# Reading a ZapA Binding Surface, One Step at a Time

The surface covered here is a mixed one: two strands rich in charge, the faces of nearby helices, and a short loop containing a proline. It belongs to the cell division protein ZapA from Eubacteriales, a partner of the division protein FtsZ. The binder is an antibody Fv, made of a VH and a VL chain.

Target sequence: MCKKNKVIVRIGGREYAVRGTESEEYIHKVAIYVDKKMQELSSKQPPLSISMLAILTAINLADEVIKQKDEIKRLQKELDQLKNTPKAAERERVNVYDIPKKLRR

Starting design: VH: QVQLVQSGSEVKKPGASVKVSCKASGYTFTDYGLSWVRQAPGQGLEWMGWIASSSGFAKYGNNLQGRVTVTTDTSTATAYMEVRSLTSDDTAVYYCARYPIAEDETQDAVWGQGTLVTVSS VL: DVVMTQSPLSLPVTLGQPASISCRSSQSLQYSNDDTQLNWFQQRPGQSPRRLIYKVSNRDSGVPDRFSGSGSGTTFTLKISRVEAEDVGIYYCMQSQKYPDTFGQGTKVEIK

Numbering runs sequentially along each chain. VH lies mainly over the target's strands, from Lys6 to Tyr16, and reaches the helix residues Glu24, His28 and Ile32. VL covers the target's loop from Pro47 to Ser49, the turn at Gly12 and Gly13, and a helical patch that includes Met38, Ile50 and Leu53. Oily and charged spots sit side by side, so each binder residue has its own local problem to solve.

Every structure and every outcome below is computed, not measured, and no experiment has yet tested the binding. Each step applies its mutations to the template, which is the best design so far. If the result ranks better, it becomes the new template; otherwise its mutations are dropped. Try to guess each answer before reading on.

## Step 1: VH glycine 33 to serine, VL aspartate 34 to asparagine

What happens when a small side chain is added in CDR-H1 and a charge is removed in CDR-L1?

Prediction: the pair ranks worse, and the template stays. In the template, the backbone of VH Gly33 hydrogen-bonds to target Glu15, while the side chain of VL Asp34 bonds to the backbone of target Ile50 and rests against Ser49. The mutant's pose is too uncertain to show what replaces these contacts, so the drop cannot be assigned to either mutation.

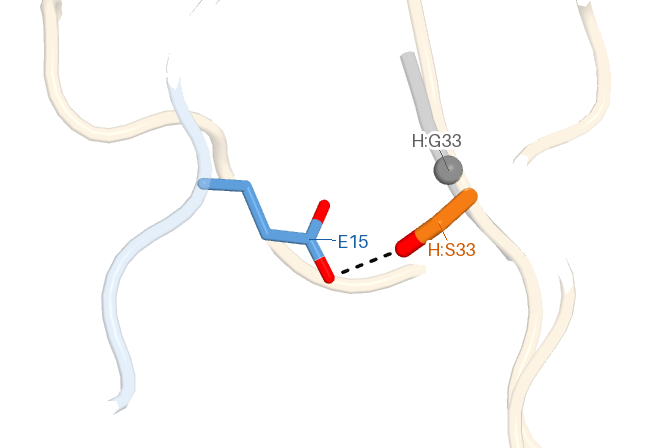
VH glycine 33 to serine near target Glu15, with the old side chain in gray, the new one in orange and the target in blue. Dashes in these pictures mark polar contacts in a single prediction; the description keeps to bonds found in a majority of the models.

## Step 2: VH phenylalanine 57 to threonine, VL tyrosine 31 to histidine

Can two aromatic residues, one in CDR-H2 and one in CDR-L1, give way to smaller, more polar ones?

Prediction: computed binding goes down sharply, and the template is kept. VH Phe57 covers target His28 and Ile32. VL Tyr31 sits among target Gly12, Met38, Gln39, Ser42, Ile50 and Leu53. The model gives no reliable placement for the mutant, but a likely reason is the loss of oily surface facing oily target residues.

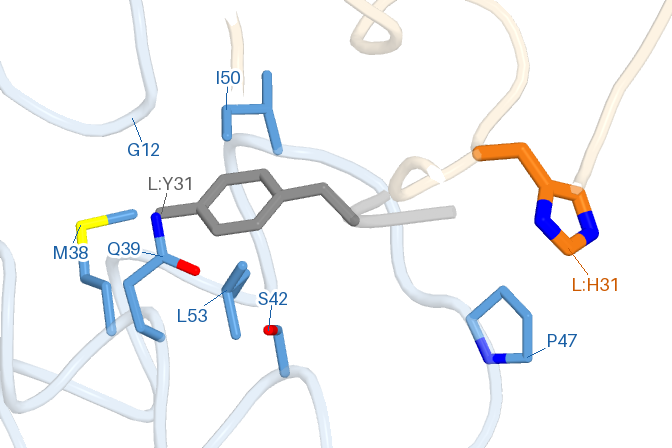
VL tyrosine 31 to histidine, laid onto the earlier design's pose, with target Gly12, Met38, Gln39, Ser42, Pro47, Ile50 and Leu53.

## Step 3: VH tryptophan 50 to asparagine, VH alanine 102 to histidine, VL aspartate 35 to isoleucine

What if CDR-H2, CDR-H3 and CDR-L1 all change at once?

Prediction: the modelled interaction gets much weaker, so none of the three is carried forward. VH Trp50 spans target Ile8, Val9, Arg10 and Glu15, and also hydrogen-bonds to Glu15. VH Ala102 lies against target Arg14 and Tyr16, with backbone bonds to Arg14 and Glu15. VL Asp35 forms a salt bridge with target Arg14. The new contacts cannot be read with confidence; losing the broad tryptophan may be part of the cost, but the step does not isolate it.

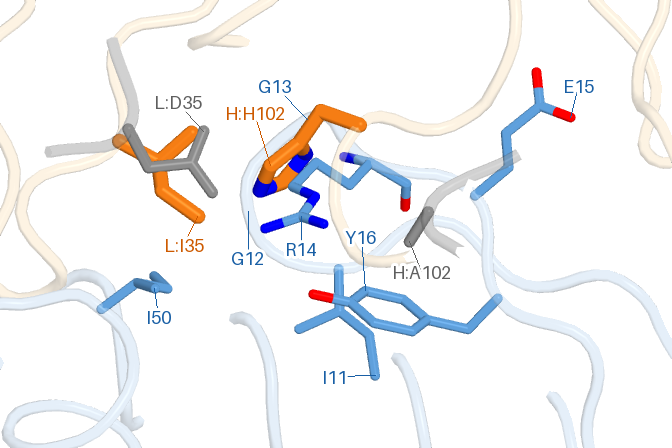
VH alanine 102 to histidine and VL aspartate 35 to isoleucine, laid onto the earlier design's pose, with target Ile11, Gly12, Gly13, Arg14, Glu15, Tyr16 and Ile50.

## Step 4: VH glycine 33 to serine, VL asparagine 33 to aspartate

Does the CDR-H1 serine fare differently beside a new acid in CDR-L1?

Prediction: this combination ranks worse, and the template is unchanged. Both sites keep contact. VH Ser33 now hydrogen-bonds to target Glu15 through its side chain, and VL Asp33 keeps its bonds to target Leu48 and Ser49 while adding contact with Pro47. The losses are elsewhere: VH Trp50 gives up target Ile8 and Val9, and VH Ser54 loses its bond to the backbone of Ile8. Perhaps the added bulk at VH position 33 disturbs its neighbors.

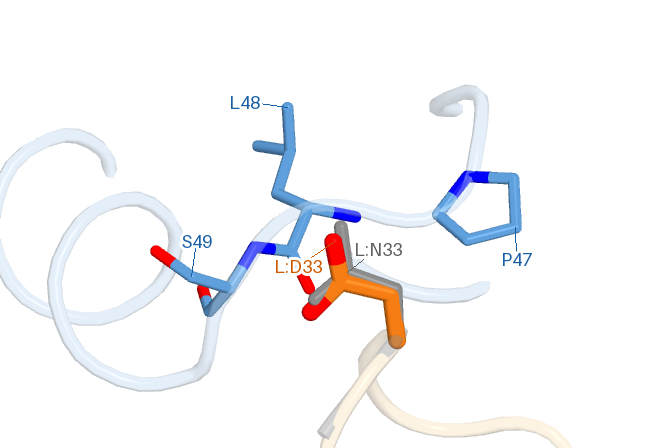
VL asparagine 33 to aspartate, with target Pro47, Leu48 and Ser49.

## Step 5: VH serine 54 to valine, VH tyrosine 99 to aspartate, VL serine 96 to glycine

How does the design respond to an oily residue in CDR-H2, an acid in CDR-H3 and a trimmed side chain in CDR-L3?

Prediction: the trio is computed to be unfavorable, and the template stands. The side chain of VH Ser54 had bonded to the backbone of target Ile8; Val54 only grazes Lys6 and Glu24. VH Tyr99 had little contact with target Glu15, and Asp99 now places a second negative charge near it, a plausible source of repulsion. VL position 96 touches target Arg10 and Gly13 only lightly, before and after.

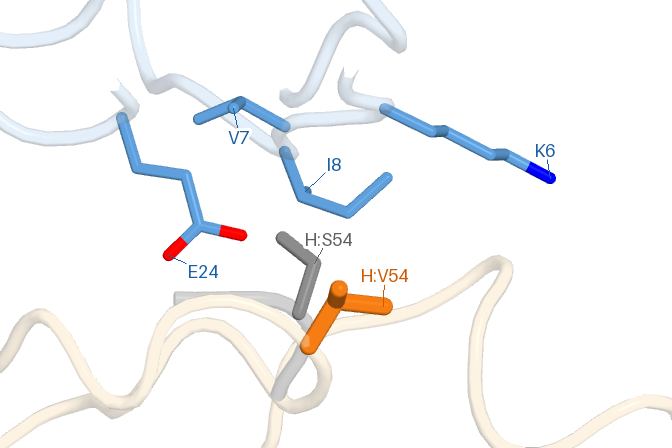
VH serine 54 to valine, with target Lys6, Val7, Ile8 and Glu24.

## Step 6: VL asparagine 33 to valine, VL serine 96 to arginine

Can CDR-L1 trade a polar side chain for an oily one while CDR-L3 gains a positive charge?

Prediction: predicted affinity increases, and both mutations enter the new template. VL Val33 keeps its backbone pairing with target Leu48 and adds contact with Pro47, though the side-chain bond to Ser49 is gone. VL Arg96 forms a salt bridge with target Glu15, despite lying near the like-charged Arg10. Some contacts made by VH Ala102, VL Asp34 and VL Asp35 disappear. The new charge pairing may outweigh these losses, but the two mutations were not tested apart.

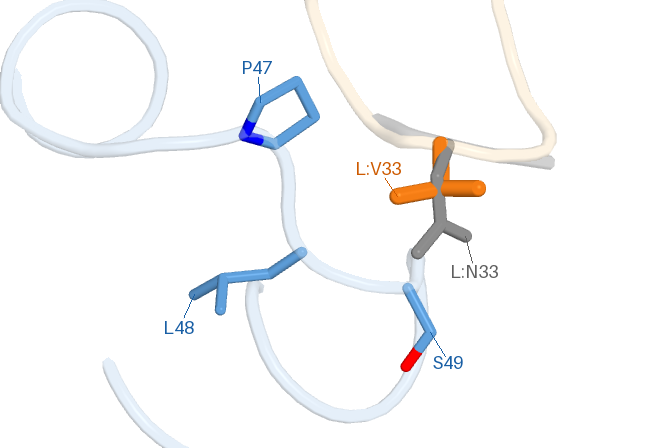
VL asparagine 33 to valine, with target Pro47, Leu48 and Ser49.

## Step 7: VH threonine 30 to serine, VH tyrosine 99 to phenylalanine, VL serine 32 to aspartate

Do three modest changes, in CDR-H1, CDR-H3 and CDR-L1, matter at all?

Prediction: the design ranks worse, so the template from step 6 remains. Yet the contacts hardly move. VH position 30 still brushes target Ile8, VH position 99 still brushes Glu15, and VL position 32 still rests on Ile50. VH Ile101 even gains contact with target Glu15. Nothing in these contacts explains the drop.

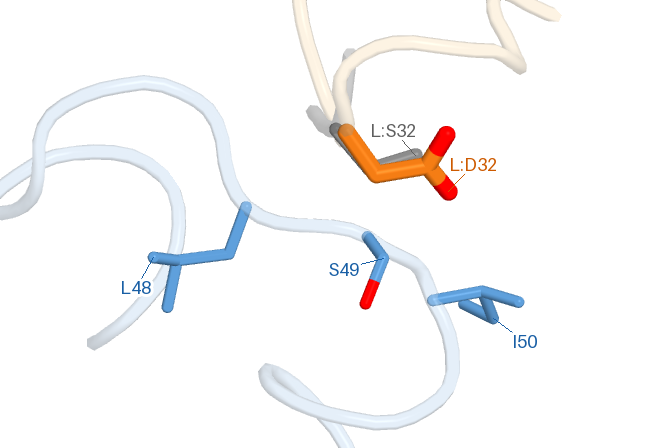
VL serine 32 to aspartate, with target Leu48, Ser49 and Ile50.

## Step 8: VH serine 55 to histidine, VL aspartate 35 to phenylalanine

Is there room for a ring in CDR-H2 and another in CDR-L1?

Prediction: a large fall in computed binding, with the template retained. VH Ser55 is a small residue that touches target Glu24 and hydrogen-bonds to His28. VL Asp35 holds a salt bridge to target Arg14. With both replaced, no trustworthy arrangement emerges. Crowding by the bulkier side chains is a reasonable suspicion, though neither mutation can be singled out.

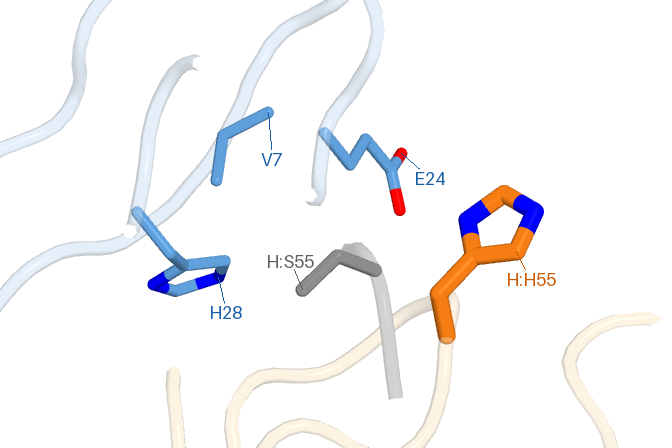
VH serine 55 to histidine, with target Val7, Glu24 and His28.

## Step 9: VH alanine 102 to proline, VL serine 32 to tyrosine, VL valine 33 to aspartate

What follows from a proline in CDR-H3 together with a large ring and an acid in CDR-L1?

Prediction: the triple mutant ranks far worse, and the template holds. VH Ala102 pairs its backbone with that of target Glu15 and touches Arg14 and Tyr16. VL Ser32 rests on target Ile50, and VL Val33 covers Pro47 and Leu48. The mutant's interface is left unresolved. Proline has no backbone N-H to offer, which might disturb the pairing at Glu15, but the other two changes could contribute as much.

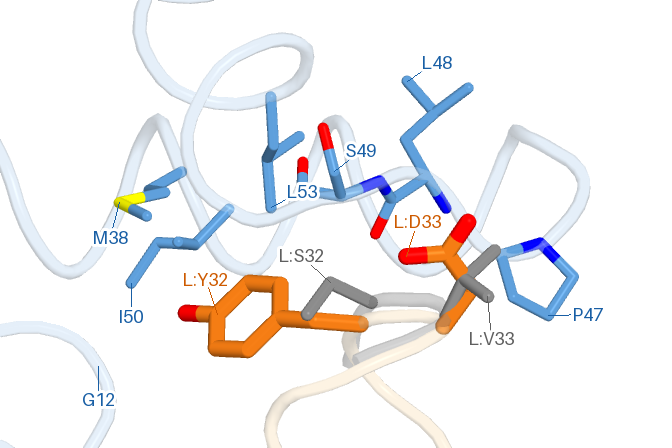
VL serine 32 to tyrosine and VL valine 33 to aspartate, with target Gly12, Met38, Pro47, Leu48, Ser49, Ile50 and Leu53.

## Step 10: VH tryptophan 50 to arginine, VL aspartate 35 to phenylalanine

Could a long, charged side chain stand in for the CDR-H2 tryptophan while CDR-L1 takes on a ring?

Prediction: the modelled interaction becomes far weaker, and the template does not change. VH Trp50 lies across target Ile8, Arg10 and Glu15 and hydrogen-bonds to Glu15; VL Asp35 pairs with target Arg14. The replacement contacts are not reliably modelled. One likely factor is the loss of tryptophan's wide aromatic face, which arginine does not replace.

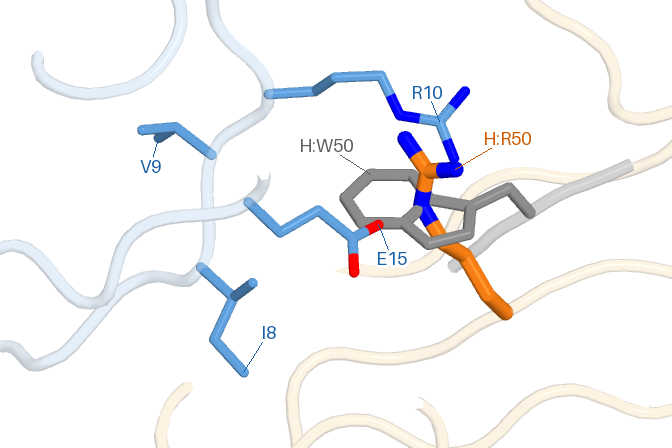
VH tryptophan 50 to arginine, with target Ile8, Val9, Arg10 and Glu15.

## Step 11: VH threonine 30 to phenylalanine, VH phenylalanine 57 to asparagine

What if CDR-H1 gains an aromatic ring and CDR-H2 gives one up?

Prediction: predicted affinity decreases, and the template is kept. VH Phe30 makes only light contact with target Lys6 and Ile8. VH Asn57 still reaches target His28 but loses Ile32, where a polar side chain is probably a poor match. VL Asp34 and Asp35 gain contacts around target Ser49 and Ile50, yet the ranking falls all the same.

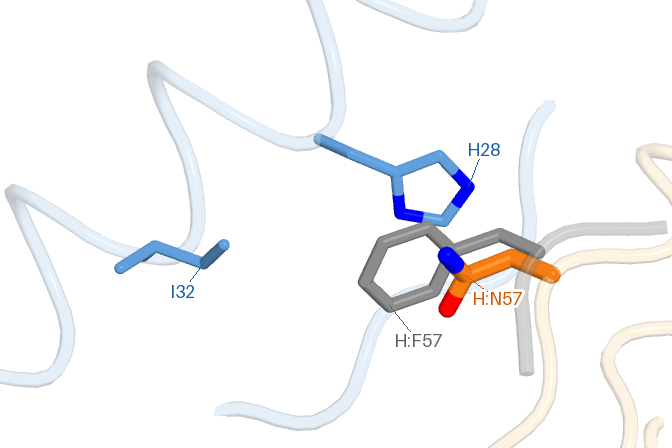
VH phenylalanine 57 to asparagine, with target His28 and Ile32.

## Step 12: VH tyrosine 99 to tryptophan, VL aspartate 35 to alanine

Can the design accept a larger ring in CDR-H3 and the loss of an acid in CDR-L1?

Prediction: it ranks better, and both mutations join the template. VL Ala35 gives up the salt bridge with target Arg14 and settles against Ile50 instead. VL Asp34 also gains contact with target Ser49 and Ile50. VH Trp99, like the tyrosine before it, only skims target Glu15. A small residue at VL position 35 may let this part of CDR-L1 sit closer to the target, but the tryptophan's share is unknown.

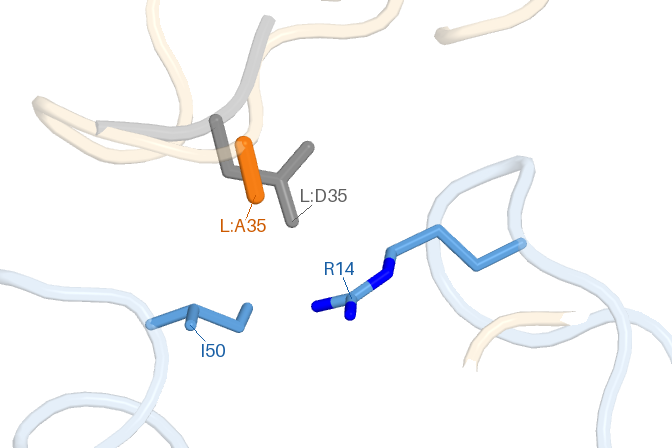
VL aspartate 35 to alanine, with target Arg14 and Ile50.

## Step 13: VH tyrosine 32 to histidine, VL aspartate 34 to leucine

Would an oily side chain suit CDR-L1 here, alongside a smaller ring in CDR-H1?

Prediction: computed binding drops steeply, leaving the template as it was. VL Asp34 had touched target Ser49 and Ile50 and bonded to the backbone of Ile50. Leu34 makes no lasting contact with the target, and neighboring VL Val33 loses Leu48 and Ser49. Leucine's side chain cannot form the lost hydrogen bond, a probable part of the cost. VH position 32 keeps the same faint contacts with target Ile8 and Glu15.

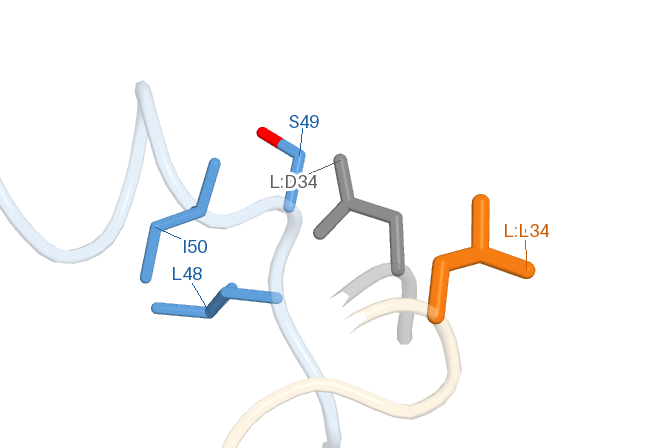
VL aspartate 34 to leucine, with target Leu48, Ser49 and Ile50.

## Step 14: VL alanine 35 to aspartate, VL glutamine 97 to leucine, VL tyrosine 99 to glycine

What happens when CDR-L1 regains its original acid while CDR-L3 becomes oilier at one position and smaller at another?

Prediction: the trio is computed to be favorable and becomes the new template. VL Asp35 restores the salt bridge with target Arg14. VL Gln97 had bonded to the backbone of target Gly12; Leu97 rests against Gly12, and its backbone bonds to Gln39. VL Gln37 now bonds to the backbone of Gly12 too. VL position 99 has no steady target contact in either form. VL Tyr31 and Asp34 lose some contacts. The regained charge pairing is one plausible benefit, but the gain belongs to the group.

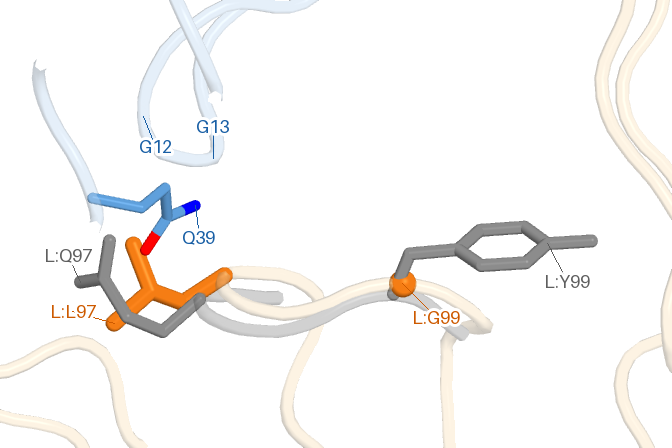
VL glutamine 97 to leucine and VL tyrosine 99 to glycine, with target Gly12, Gly13 and Gln39.

## Step 15: VH alanine 102 to tyrosine, VH glutamate 103 to histidine

Does CDR-H3 benefit from a large ring next to a residue that swaps its acid for histidine?

Prediction: the pair ranks worse, and the template from step 14 stays. VH Tyr102 keeps the listed contacts of the alanine: target Arg14, Tyr16 and the backbone pairing with Glu15. VH Glu103 had only grazed target Glu15, and His103 has no steady contact. These small differences do not account for the result.

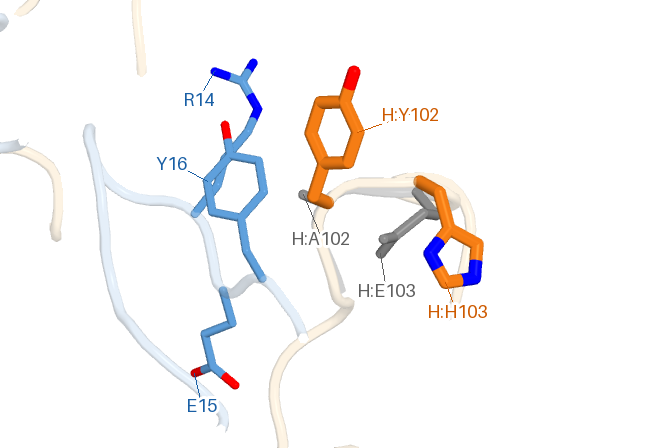
VH alanine 102 to tyrosine and VH glutamate 103 to histidine, with target Arg14, Glu15 and Tyr16.

## Step 16: VH phenylalanine 57 to glycine, VL tyrosine 31 to arginine

Can CDR-H2 do without a side chain while CDR-L1 exchanges its ring for a positive charge?

Prediction: far worse in the ranking, so neither mutation is kept. VH Phe57 covers target His28 and Ile32, and VL Tyr31 fills the patch formed by Gly12, Met38, Ser42, Ile50 and Leu53. No dependable pose shows what the mutants do there. Losing aromatic, oily surface at both sites is the likeliest explanation.

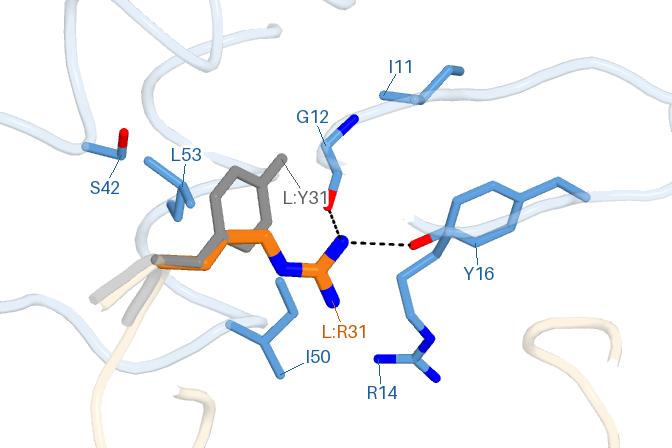
VL tyrosine 31 to arginine, with target Ile11, Gly12, Arg14, Tyr16, Ser42, Ile50 and Leu53.

## Step 17: VH serine 55 to asparagine, VL aspartate 101 to glutamine

Are two polar replacements, one in CDR-H2 and one in CDR-L3, gentle enough to pass?

Prediction: predicted affinity falls by a wide margin, and the template is unchanged. VH Ser55 touches target Glu24 and hydrogen-bonds to His28, while VL Asp101 forms a salt bridge with target Arg10. The mutant's contacts remain unclear. Glutamine is neutral and cannot keep that salt bridge, which may explain part of the fall; the asparagine's effect is not separated.

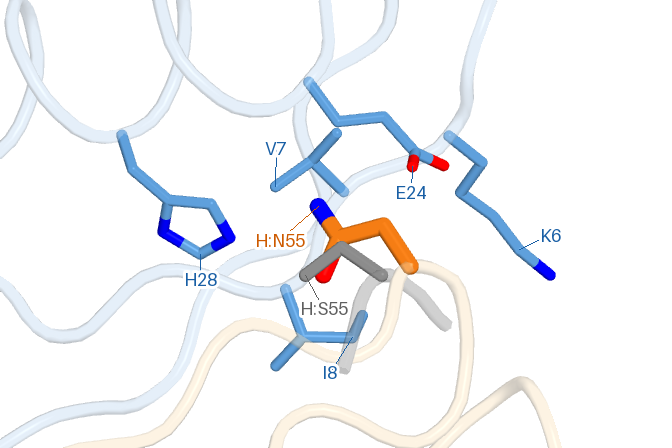
VH serine 55 to asparagine, laid onto the earlier design's pose, with target Lys6, Val7, Ile8, Glu24 and His28.

## The design that ranks best

The template from step 14 is the overall best, and it ranks far better than the starting design. It differs from the start by VH tyrosine 99 to tryptophan and, in VL, asparagine 33 to valine, serine 96 to arginine, glutamine 97 to leucine and tyrosine 99 to glycine. VL position 35 is back to its original aspartate. The interface is modelled with moderate confidence.

Final design: VH: QVQLVQSGSEVKKPGASVKVSCKASGYTFTDYGLSWVRQAPGQGLEWMGWIASSSGFAKYGNNLQGRVTVTTDTSTATAYMEVRSLTSDDTAVYYCARWPIAEDETQDAVWGQGTLVTVSS VL: DVVMTQSPLSLPVTLGQPASISCRSSQSLQYSVDDTQLNWFQQRPGQSPRRLIYKVSNRDSGVPDRFSGSGSGTTFTLKISRVEAEDVGIYYCMQRLKGPDTFGQGTKVEIK

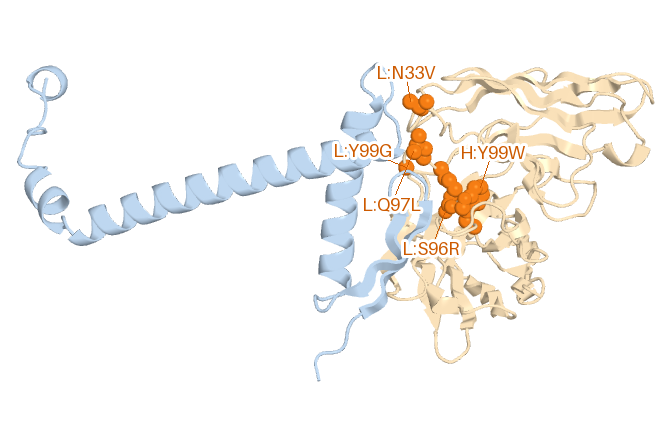
The whole final complex, with the target in pale blue, the binder in pale orange and the side chains that differ from the start as orange spheres.

## What this target wants from a binder

The predictions favor broad aromatic residues at three places: VH Trp50 over target Ile8, Arg10 and Glu15, VH Phe57 over His28 and Ile32, and VL Tyr31 in the patch around Met38, Ile50 and Leu53. Every smaller or more polar replacement tried there ranks worse, though always with a partner mutation.

They also favor matched charges. In the final model, VH Asp31 pairs with target Lys6, VH Glu105 and VL Asp35 with Arg14, VL Asp101 with Arg10, and VL Arg96 with Glu15. VL position 35 calls for nuance: alanine appears in a step that ranks better, so the acid is not strictly required, whereas isoleucine and phenylalanine appear only in steps that rank far worse.

Small residues look best at VH Gly33, Ser55 and Ala102, where every larger side chain tried coincides with a decline. VH Ser54 seems useful for its bond to the target strand's backbone. Beside target Pro47 and Leu48, VL position 33 appears to prefer valine to aspartate. VL Asp34 is best left alone, although its contacts shift between models.

What to avoid, on this evidence, is polar substitution at the aromatic anchors, bulk at the small positions, and an acid at VH position 99 near target Glu15. Because mutations were tested together, these are leanings to check one at a time, not settled rules.